How does a small protein hold a surface that is greasy and charged at the same time? The target here is a DUF3127 domain-containing protein from Bacteroidota, and the site lies mostly on its β-strands. Aromatic side chains (Phe11, Trp23, Phe41, Trp45, Phe71, Tyr76) sit among bases (Lys9, Lys19, Lys25, Arg69, Arg74) and acids (Glu27, Glu67, Glu70, Asp78). A binder has to cover the rings while setting each charge beside its opposite.

Target sequence: METTAKLKKIFPIVTGQGKNGTWKKQELLFEIGGQYPKSLFGAIWGDKVDTTLLKEGNTLRLFFDIESREFNGRWYTDVKIWKLEPETGSTSSPLQDSPPVSDVAPDDLGYDPMDPLPF

The binder is a 63-residue minibinder that lays two helices on this surface. In helix 1, Phe9, Val13 and Ala16 face the target's Trp23. In helix 2, Tyr39 and Lys42 reach Phe41 and Glu27, while Phe49 and Met53 cover Phe71.

Starting design: SEERDEVEFKLEVAKASRAEFKAYLEENPDEDEEIVALYEAKLKSEQEFYEDMLAEVEAEEAG

Modelled complex:
């Protein structure tokens, strides 16, 4: 999965010893969305992801996987980041991605097609 | 079991994360209190989730 997000907070790197050797994790707090920003926690594992882009306030392209676990009716969701890229080229015409591209009009029904539910 | 091993790993990671953040805050007392509370609550919830799951797995395996 891919989204553009602003890096809000970088948390400390955590290391430890597991059954399969040393592990490393770093959690990051992002803001996503425009008018109504939402928060996203994501984690980087090991040294697989280039971390030179991690600066609070940067807008980045995140590439991530999502997995949920359930126990006793409770849900926990992991967000695992596997790639980071710079926000590409605000210097190239940023205005062309207007909402009409995603007006998924399978909505013959007069339902509000342009307003995804706020989370 | 592989399920038990995975749950134990997740719990170990959550516990280590809490300890590391606590040490970090002792060296960085000026951190944003809202962000600190948010992350502490997230880590606590994660640890509790996997503690409960591990206890159930251990009870089932013990018979």
């Amino acid at each position: 999965m891919e989204t553009t997000a602003k890096l809000k907070k970088i948390f400390p790197i955590v290391t430890g010893q597991g059954k399969n050797g040393t592990w490393k994790k770093q959690e990051l707090l992002f803001e996503i969305g425009g008018q109504y920003p939402k928060s996203l926690f994501g984690a980087i594992w090991g040294d697989k992801v280039d971390t030179t882009l991690l600066k609070e306030g940067n807008t980045l392209r995140l590439f991530f996987d999502i997995e949920s676990r359930e126990f006793n009716g409770r849900w926990y969701t992991d967000v695992k980041i596997w790639k980071l890229e710079p926000e590409t080229g605000s210097t190239s015409s940023p205005l062309q991605d207007s909402p009409p591209v995603s007006d998924v009009a399978p909505d013959d029904l007069g339902y509000d097609p342009m307003d995804p539910l706020p989370f | 079991s592989e399920e038990r091993d995975e749950v134990e790993f997740k719990l170990e990671v959550a516990k280590a994360s809490r300890a590391e953040f606590k040490a970090y805050l002792e060296e960085n007392p000026d951190e944003d209190e809202e962000i600190v509370a948010l992350y502490e609550a997230k880590l606590k919830s994660e640890q509790e989730f996997y503690e409960d799951m591990l206890a159930e797995v251990e009870a089932e395996e013990a018979g």

Every verdict on binding below comes from a computed estimate of the interface, and the structures are modelled too; nothing was measured. Each variant is compared with the best design so far, and its edits are kept only if it becomes the new best.

What happens when helix 1 takes D5W/E6N/S17F? The variant is a poorer predicted binder, so the starting design stays the best so far. Asp5 forms a salt bridge with the target's Lys19, and Trp5 keeps only the contact. Glu6 pairs with Arg69, though it also sits near the acid Glu67; Asn6 makes no steady contact. Phe17 does gain Val14, Lys25 and Glu27, where Ser17 hardly meets the target. A likely cost is the lost charge pairing, since neither Trp nor Asn carries a charge.

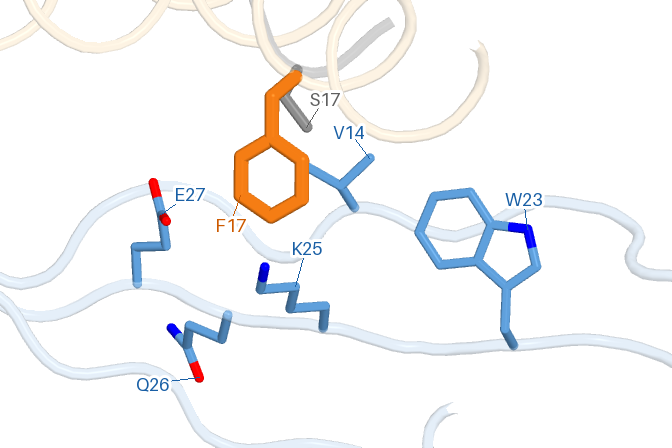
Close-up of S17F, with the old side chain in gray, the new one in orange and the target's residues, including Val14, Lys25 and Glu27, in blue. The close-ups each come from a single predicted structure, whose polar contacts are dashed; the text follows the consensus of the predictions, so the two can differ.

What do L43M/Y50W/D52Y do in helix 2? Predicted affinity falls, and the best design so far is unchanged. Asp52 touches the target's Phe71 and forms a salt bridge with Arg74; Tyr52 has no steady contact. Trp50 exchanges Tyr50's contact with Arg69 for one with Phe71 and keeps Tyr76. Met43 makes no steady contact, and Leu43 had little to lose. The missing negative charge opposite Arg74 may be part of the cause.

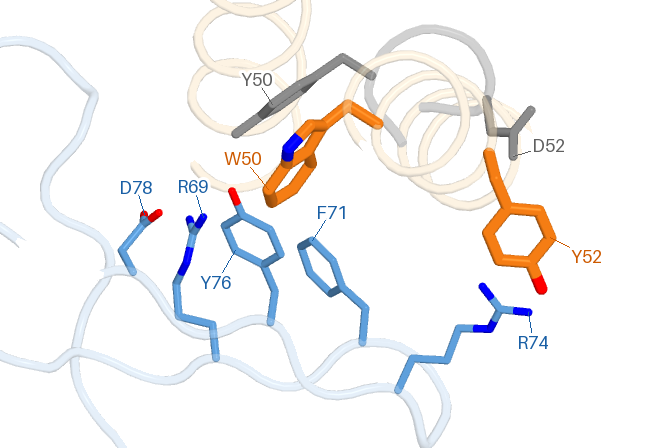
Close-up of Y50W and D52Y beside the target's Phe71, Arg74 and Tyr76.

How does the design respond to D5P/F21Y/Y39L, two edits in helix 1 and one in helix 2? It underperforms in silico, and none of the three is kept. Pro5 loses Lys19 altogether, and Tyr21 loses the contacts that Phe21 makes with the target's Phe11 and Pro12. Leu39 still lies against Phe11 and Phe41 but gives up Tyr39's contact and hydrogen bond with Glu27. Leucine has no polar group to hydrogen-bond with, which may contribute.

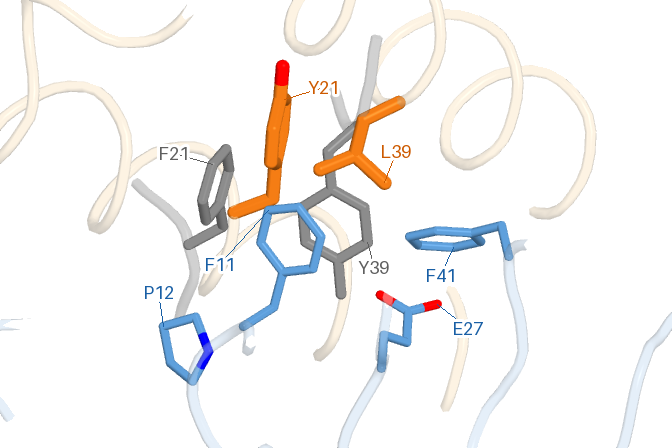
Close-up of Y39L and F21Y near the target's Phe11, Pro12, Glu27 and Phe41.

And K42I/E46R/M53W, all in helix 2? This variant is a better predicted binder and becomes the best design so far, carrying all three edits forward. Ile42 gives up Lys42's salt bridge with the target's Glu27 but still covers Phe41. Glu46 pairs with Lys25 while sitting close to the acids Glu27 and Asp78; Arg46 pairs with Glu27, though it now crowds Lys25. Trp53 adds Arg69 to the Phe71 contact that Met53 had. Swapping a negative for a positive charge near two acids plausibly helps, but the edits came together.

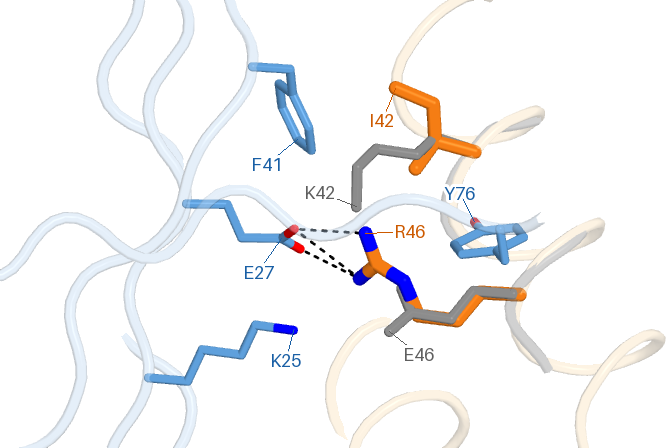
Close-up of E46R and K42I with the target's Lys25, Glu27, Phe41 and Tyr76.

What if F21Y/F49Q/E56N are made on that design? Predicted affinity is about the same, so the edits are not adopted. Tyr21 this time keeps Phe21's contacts with the target's Phe11 and Pro12. Gln49 keeps Tyr76 but loses Phe71 and Arg74, and Asn56 loses Glu56's contact with Phe71. The binder also shifts in its modelled pose. The contacts do not explain why these losses cost so little.

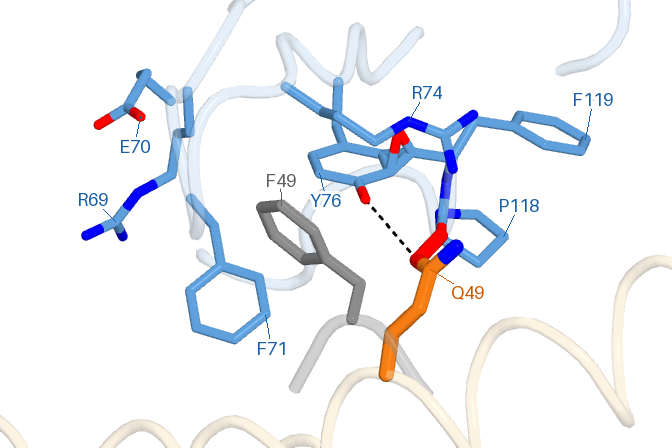
Close-up of F49Q among the target's Phe71, Arg74 and Tyr76.

What follows from E20T in helix 1 with I42R/V57I in helix 2? The variant outperforms the best design so far and replaces it, so Thr20, Arg42 and Ile57 are carried forward. Thr20 keeps Glu20's contact with the target's Val14, and position 57 has no steady contact before or after. Arg42 still covers Phe41 and adds a salt bridge with Glu27. Arg46, now free of Lys25, pairs with Asp78 and its side chain hydrogen-bonds to the backbone of Thr77. The new pairings of positive with negative charge are a plausible source of the gain.

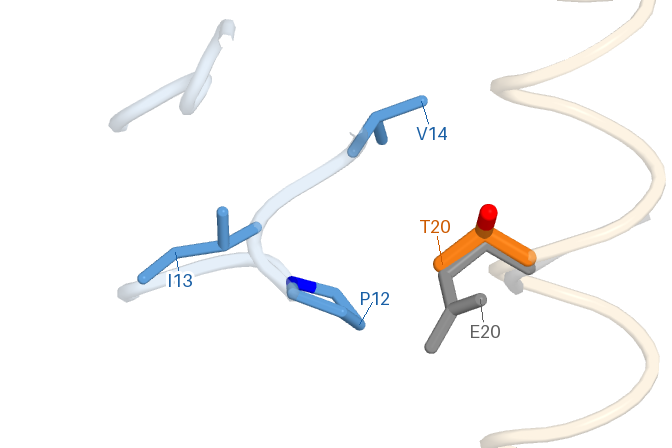
Close-up of E20T beside the target's Pro12, Ile13 and Val14.

Does charge reversal at two positions, K10E/R46E, together with W53M, change the picture? Predicted affinity drops, and the best design so far stands. Lys10 sits close to the target's Arg69, a clash of like charges that Glu10 removes without making a firm contact. Glu46 pairs with Lys25 and hydrogen-bonds to Tyr76, but it loses Thr77 and Asp78 and lies near Glu27. Met53 keeps Phe71. Negative charge at 46 probably suits this acidic corner less well.

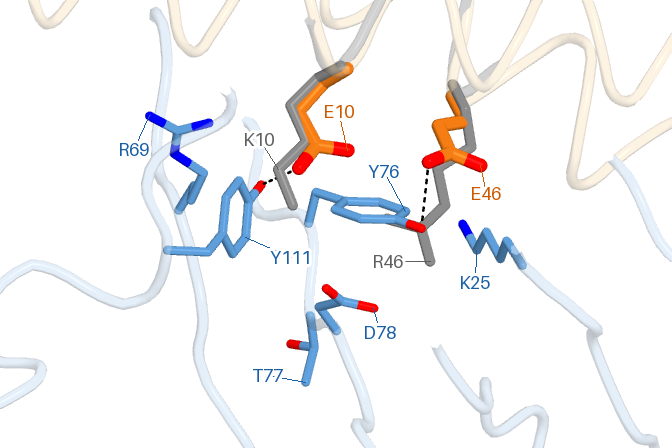
Close-up of R46E and K10E with the target's Lys25, Arg69, Tyr76, Thr77 and Asp78.

What becomes of the design with A16D in helix 1 and I35A/E56L in helix 2? It is a far poorer predicted binder, and all three edits are dropped. Asp16 remains against the target's Trp23, as Ala16 was. Ala35 keeps Lys9 but loses Ile35's contact with Phe11, and Leu56 still touches Phe71. A charged side chain pressed against an aromatic ring is a plausible fault, though the variant cannot separate it from the loss at 35.

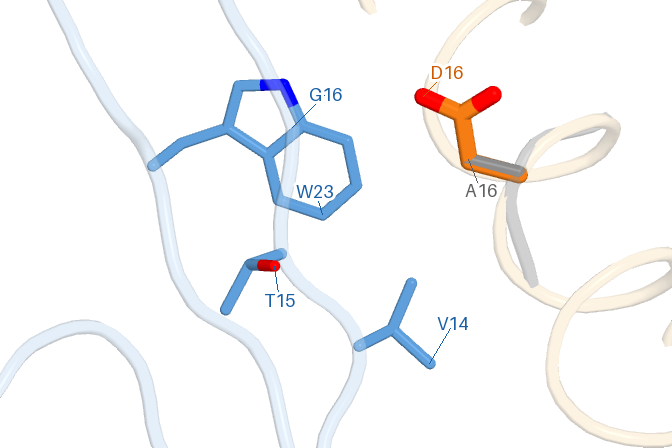
Close-up of A16D near the target's Trp23, with the old binder laid onto the new pose.

How do F49Y/Y50H/W53L, a cluster in helix 2, compare? They make a poorer predicted binder, and the best design so far is kept. Yet Tyr49 holds every contact of Phe49, with the target's Glu70, Phe71, Arg74 and Tyr76, and adds a hydrogen bond to the backbone of Phe71. His50 gains contact and a hydrogen bond with Tyr76, where Tyr50 only grazes Arg69. Leu53 still meets Phe71. The contacts do not account for this result.

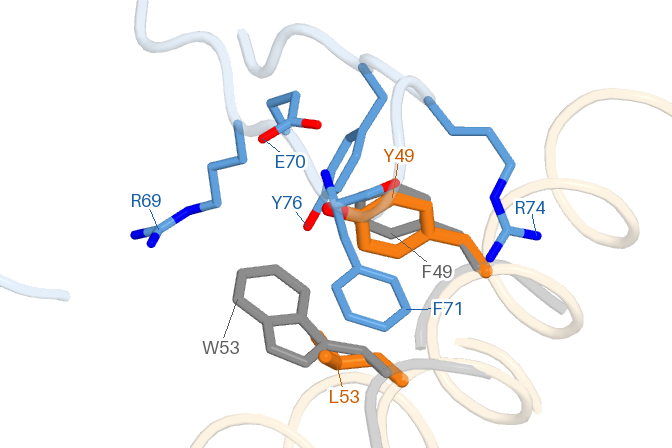
Close-up of F49Y and W53L around the target's Glu70, Phe71, Arg74 and Tyr76.

What is the effect of E8D in helix 1 and L38R/R42Q in helix 2? The variant underperforms in silico and is set aside. Position 8 makes no steady contact either way. Leu38 covers the target's Phe41, but Arg38 finds no steady partner. Gln42 stays against Phe41 and loses Arg42's salt bridge with Glu27. Both changes seem unfavorable: a charge replaces a greasy contact, and a neutral side chain replaces a useful charge.

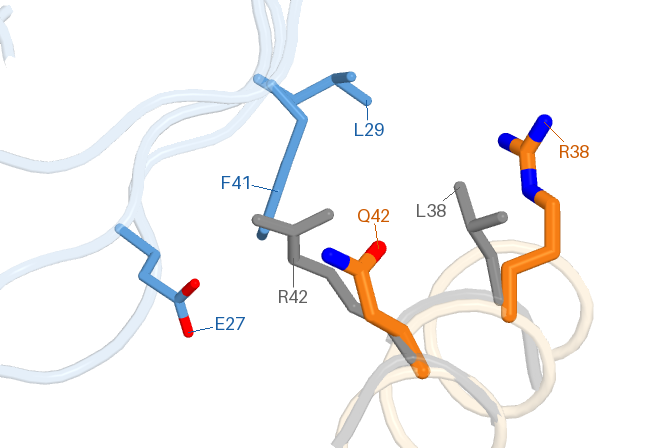
Close-up of R42Q and L38R by the target's Glu27, Leu29 and Phe41.

And if A16S is joined by F49D/D52L? Predicted affinity falls, leaving the best design so far in place. Ser16 keeps its place on the target's Trp23. Asp49 gains a salt bridge with Arg74 and a hydrogen bond to Tyr76, but loses Phe49's contacts with Glu70 and Phe71. Leu52 gives up Asp52's own salt bridge with Arg74 and only grazes Phe71. One pairing with Arg74 thus replaces another, while aromatic cover is lost, which may explain the drop.

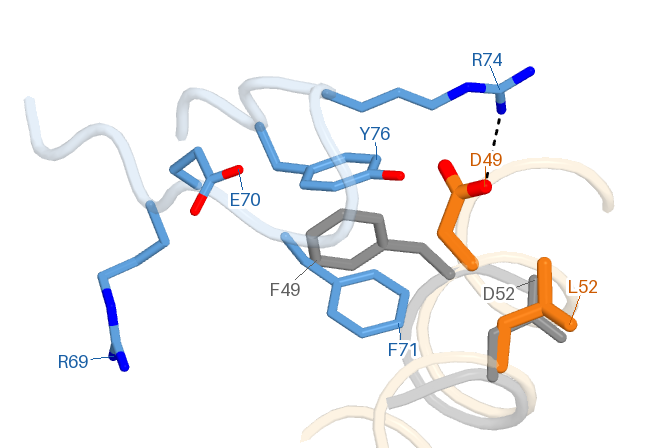
Close-up of F49D and D52L with the target's Glu70, Phe71, Arg74 and Tyr76.

What do the conservative-looking edits F9Y/R42K/S45A bring? A poorer predicted binder, so none is retained. Tyr9 keeps the target's Trp23 but loses Phe9's contact with Trp45. Lys42 preserves both the salt bridge with Glu27 and the contact with Phe41, and Ala45 only brushes Tyr76. The pose shifts, and Arg46 loses its hydrogen bond to Thr77. Tyrosine's added polar group may fit less well between two tryptophans, but the contacts leave much unexplained.

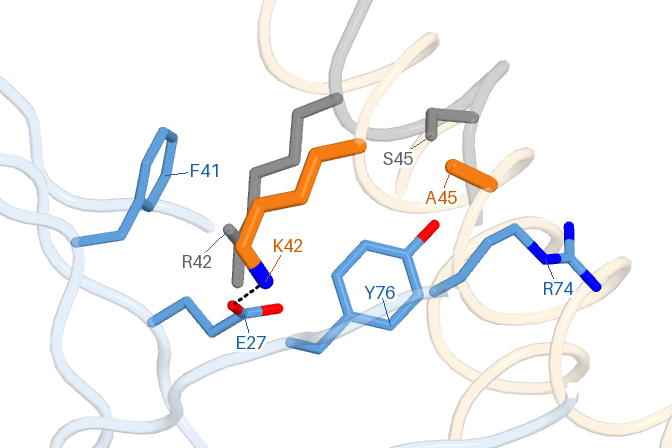
Close-up of R42K and S45A near the target's Glu27, Phe41, Arg74 and Tyr76.

What happens with E12S in helix 1, E31D in the loop and R46F in helix 2? Predicted affinity declines, and the best design so far remains. Phe46 keeps the target's Tyr76 but loses both the hydrogen bond to Thr77 and the salt bridge with Asp78. Asp31 keeps Glu31's salt bridge with Lys9, and position 12 has only slight contact before and after. The likeliest cost is at 46, where an uncharged ring cannot pair with Asp78.

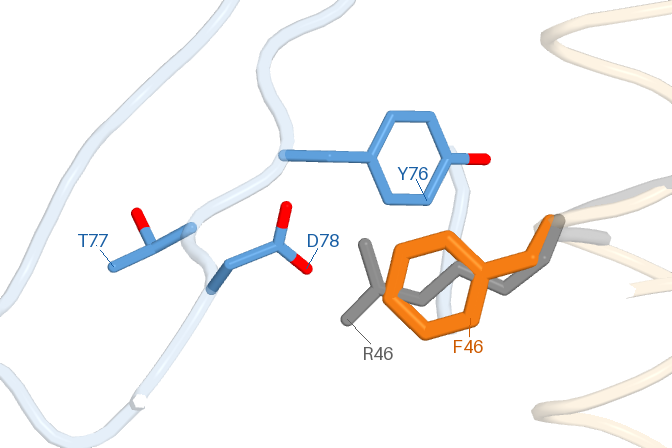
Close-up of R46F beside the target's Tyr76, Thr77 and Asp78.

How does V13A/R42L/R46H fare? It is a poorer predicted binder and changes nothing in the best design so far. Ala13 keeps the target's Trp23 but not Trp45, which Val13 also reaches. Leu42 holds Phe41 without the salt bridge to Glu27. His46 retains only Tyr76, losing Thr77 and Asp78. Two lost charge pairings probably matter, as may the smaller side chain at 13.

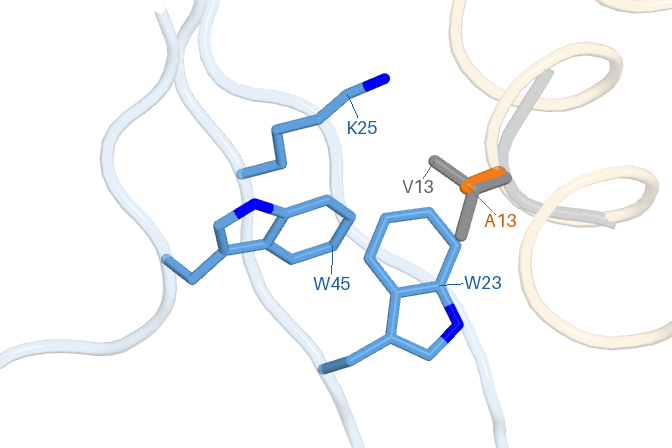
Close-up of V13A with the target's Trp23, Lys25 and Trp45.

What if helix 1 takes E12W while helix 2 takes Y39P/R42L? The variant is far worse in silico, and it is discarded. Trp12 gains contacts with the target's Gly16, Gln17 and Trp23. Pro39 keeps Phe11 and Phe41 but loses Tyr39's contact and hydrogen bond with Glu27, and Leu42 drops its salt bridge with the same residue. Proline tends to disrupt a helix, so Y39P is a likely culprit, though not an isolated one.

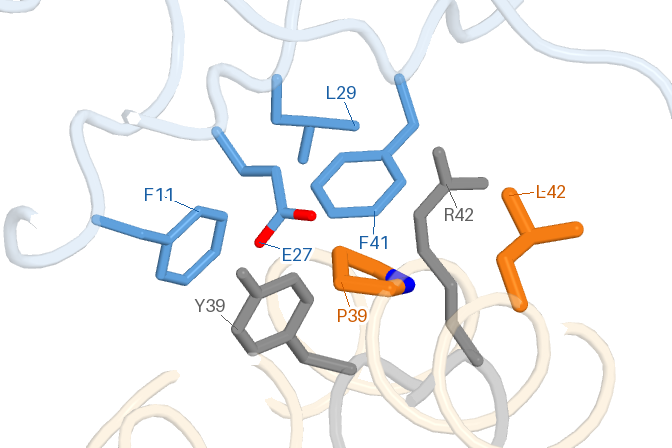
Close-up of Y39P and R42L near the target's Phe11, Glu27, Leu29 and Phe41.

What do S45K/E51A in helix 2 and G63Q at the tail do? They give a better predicted binder, which becomes the best design so far with all three edits carried forward. Lys45 only brushes the target's Tyr76, and positions 51 and 63 have no steady contact before or after. Elsewhere, Asp5 adds contact with Lys19 to its salt bridge. These small changes do not explain the gain.

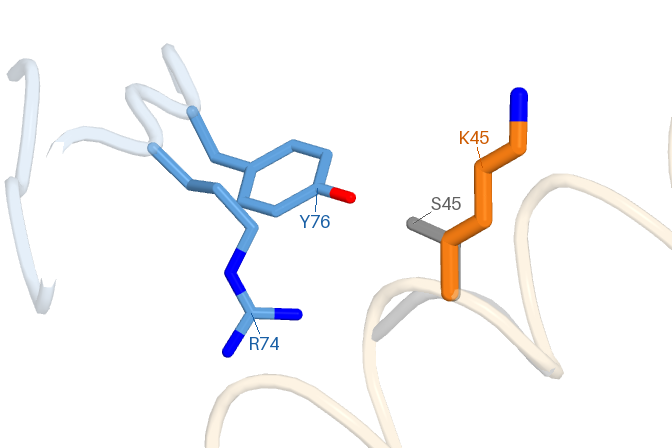
Close-up of S45K by the target's Arg74 and Tyr76.

How does K45R/R46Y/D52R, which alters three positions of helix 2, turn out? Predicted affinity falls, and the best design so far is untouched. Arg45 pairs with the target's Asp115 but sits near Arg74. Tyr46 leaves Tyr76, Thr77 and Asp78 for Pro113. Arg52 replaces Asp52's salt bridge with a like charge close to Arg74. Crowding positive charge around Arg74 is a plausible reason.

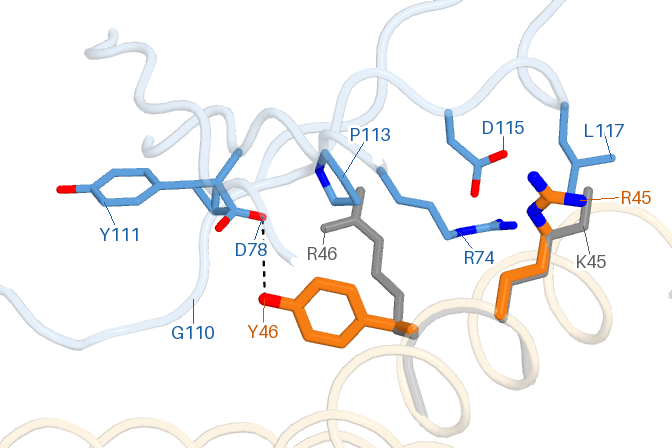
Close-up of R46Y and K45R with the target's Arg74, Asp78, Pro113 and Asp115, the old binder laid onto the new pose.

And S17L/R46V/F49W? This variant, too, is a poorer predicted binder, and its edits are not kept. Leu17 gains the target's Val14, Lys25 and Glu27, which Ser17 scarcely reaches. Val46 has no steady contact, so everything Arg46 makes with Tyr76, Thr77 and Asp78 is gone. Trp49 keeps Phe71, Arg74 and Tyr76 but loses Arg69 and Glu70. Valine's lack of charge is the plainest likely cost.

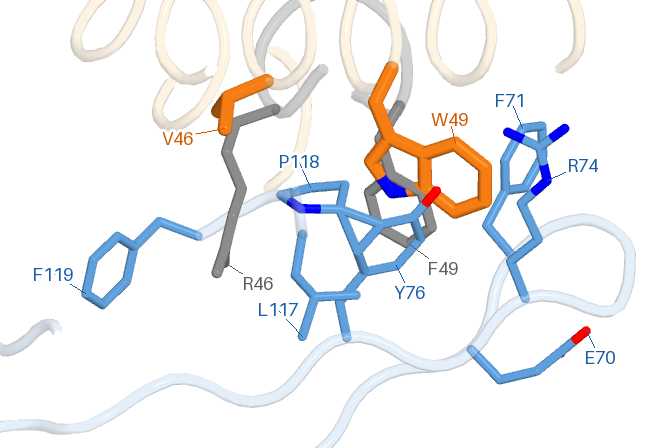
Close-up of F49W and R46V around the target's Glu70, Phe71, Arg74, Tyr76 and Pro118.

Which design is the best overall? It is the one that joins K42R/E46R/M53W, E20T/V57I and S45K/E51A/G63Q. It is a far better predicted binder than the starting design, and its modelled interface is confident.

Final design: SEERDEVEFKLEVAKASRATFKAYLEENPDEDEEIVALYEARLKKRQEFYADWLAEIEAEEAQ

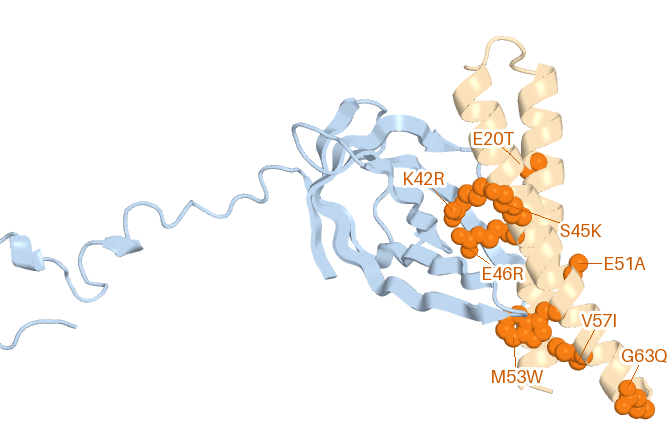
The whole final complex, with the target in pale blue, the binder in pale orange and the side chains that differ from the start as orange spheres.

What, then, does this target want from a binder? The predictions favor a greasy, closely fitted face on helix 1: Phe9 and Val13 against the target's Trp23 and Trp45, with small Ala16 beside Trp23. Asp and Ser at 16 both appear in poorer variants. On helix 2, they favor Ile35 and Leu38 over Phe11 and Phe41, and Tyr39, which adds a hydrogen bond to Glu27.

Charge matters as much as grease. Arg42 suits Glu27 and Arg46 suits Asp78; every replacement tried for either arginine comes in a poorer variant, even Lys42, which keeps its contacts. Negative side chains are favored at Asp5, facing Lys19, and at Asp52, facing Arg74. Phe49 and Trp53 cover the Phe71 region, though Gln49 appears in a variant that merely breaks even.

What is best avoided? The predictions speak against charge where Leu38 meets Phe41, proline at 39, and positive charge at 52. Extra contact is no guarantee either: Phe17, Leu17 and Trp12 all gain it in variants that fare worse. Because edits came in groups, these are leanings rather than isolated effects, and whether any of these designs really binds remains unknown.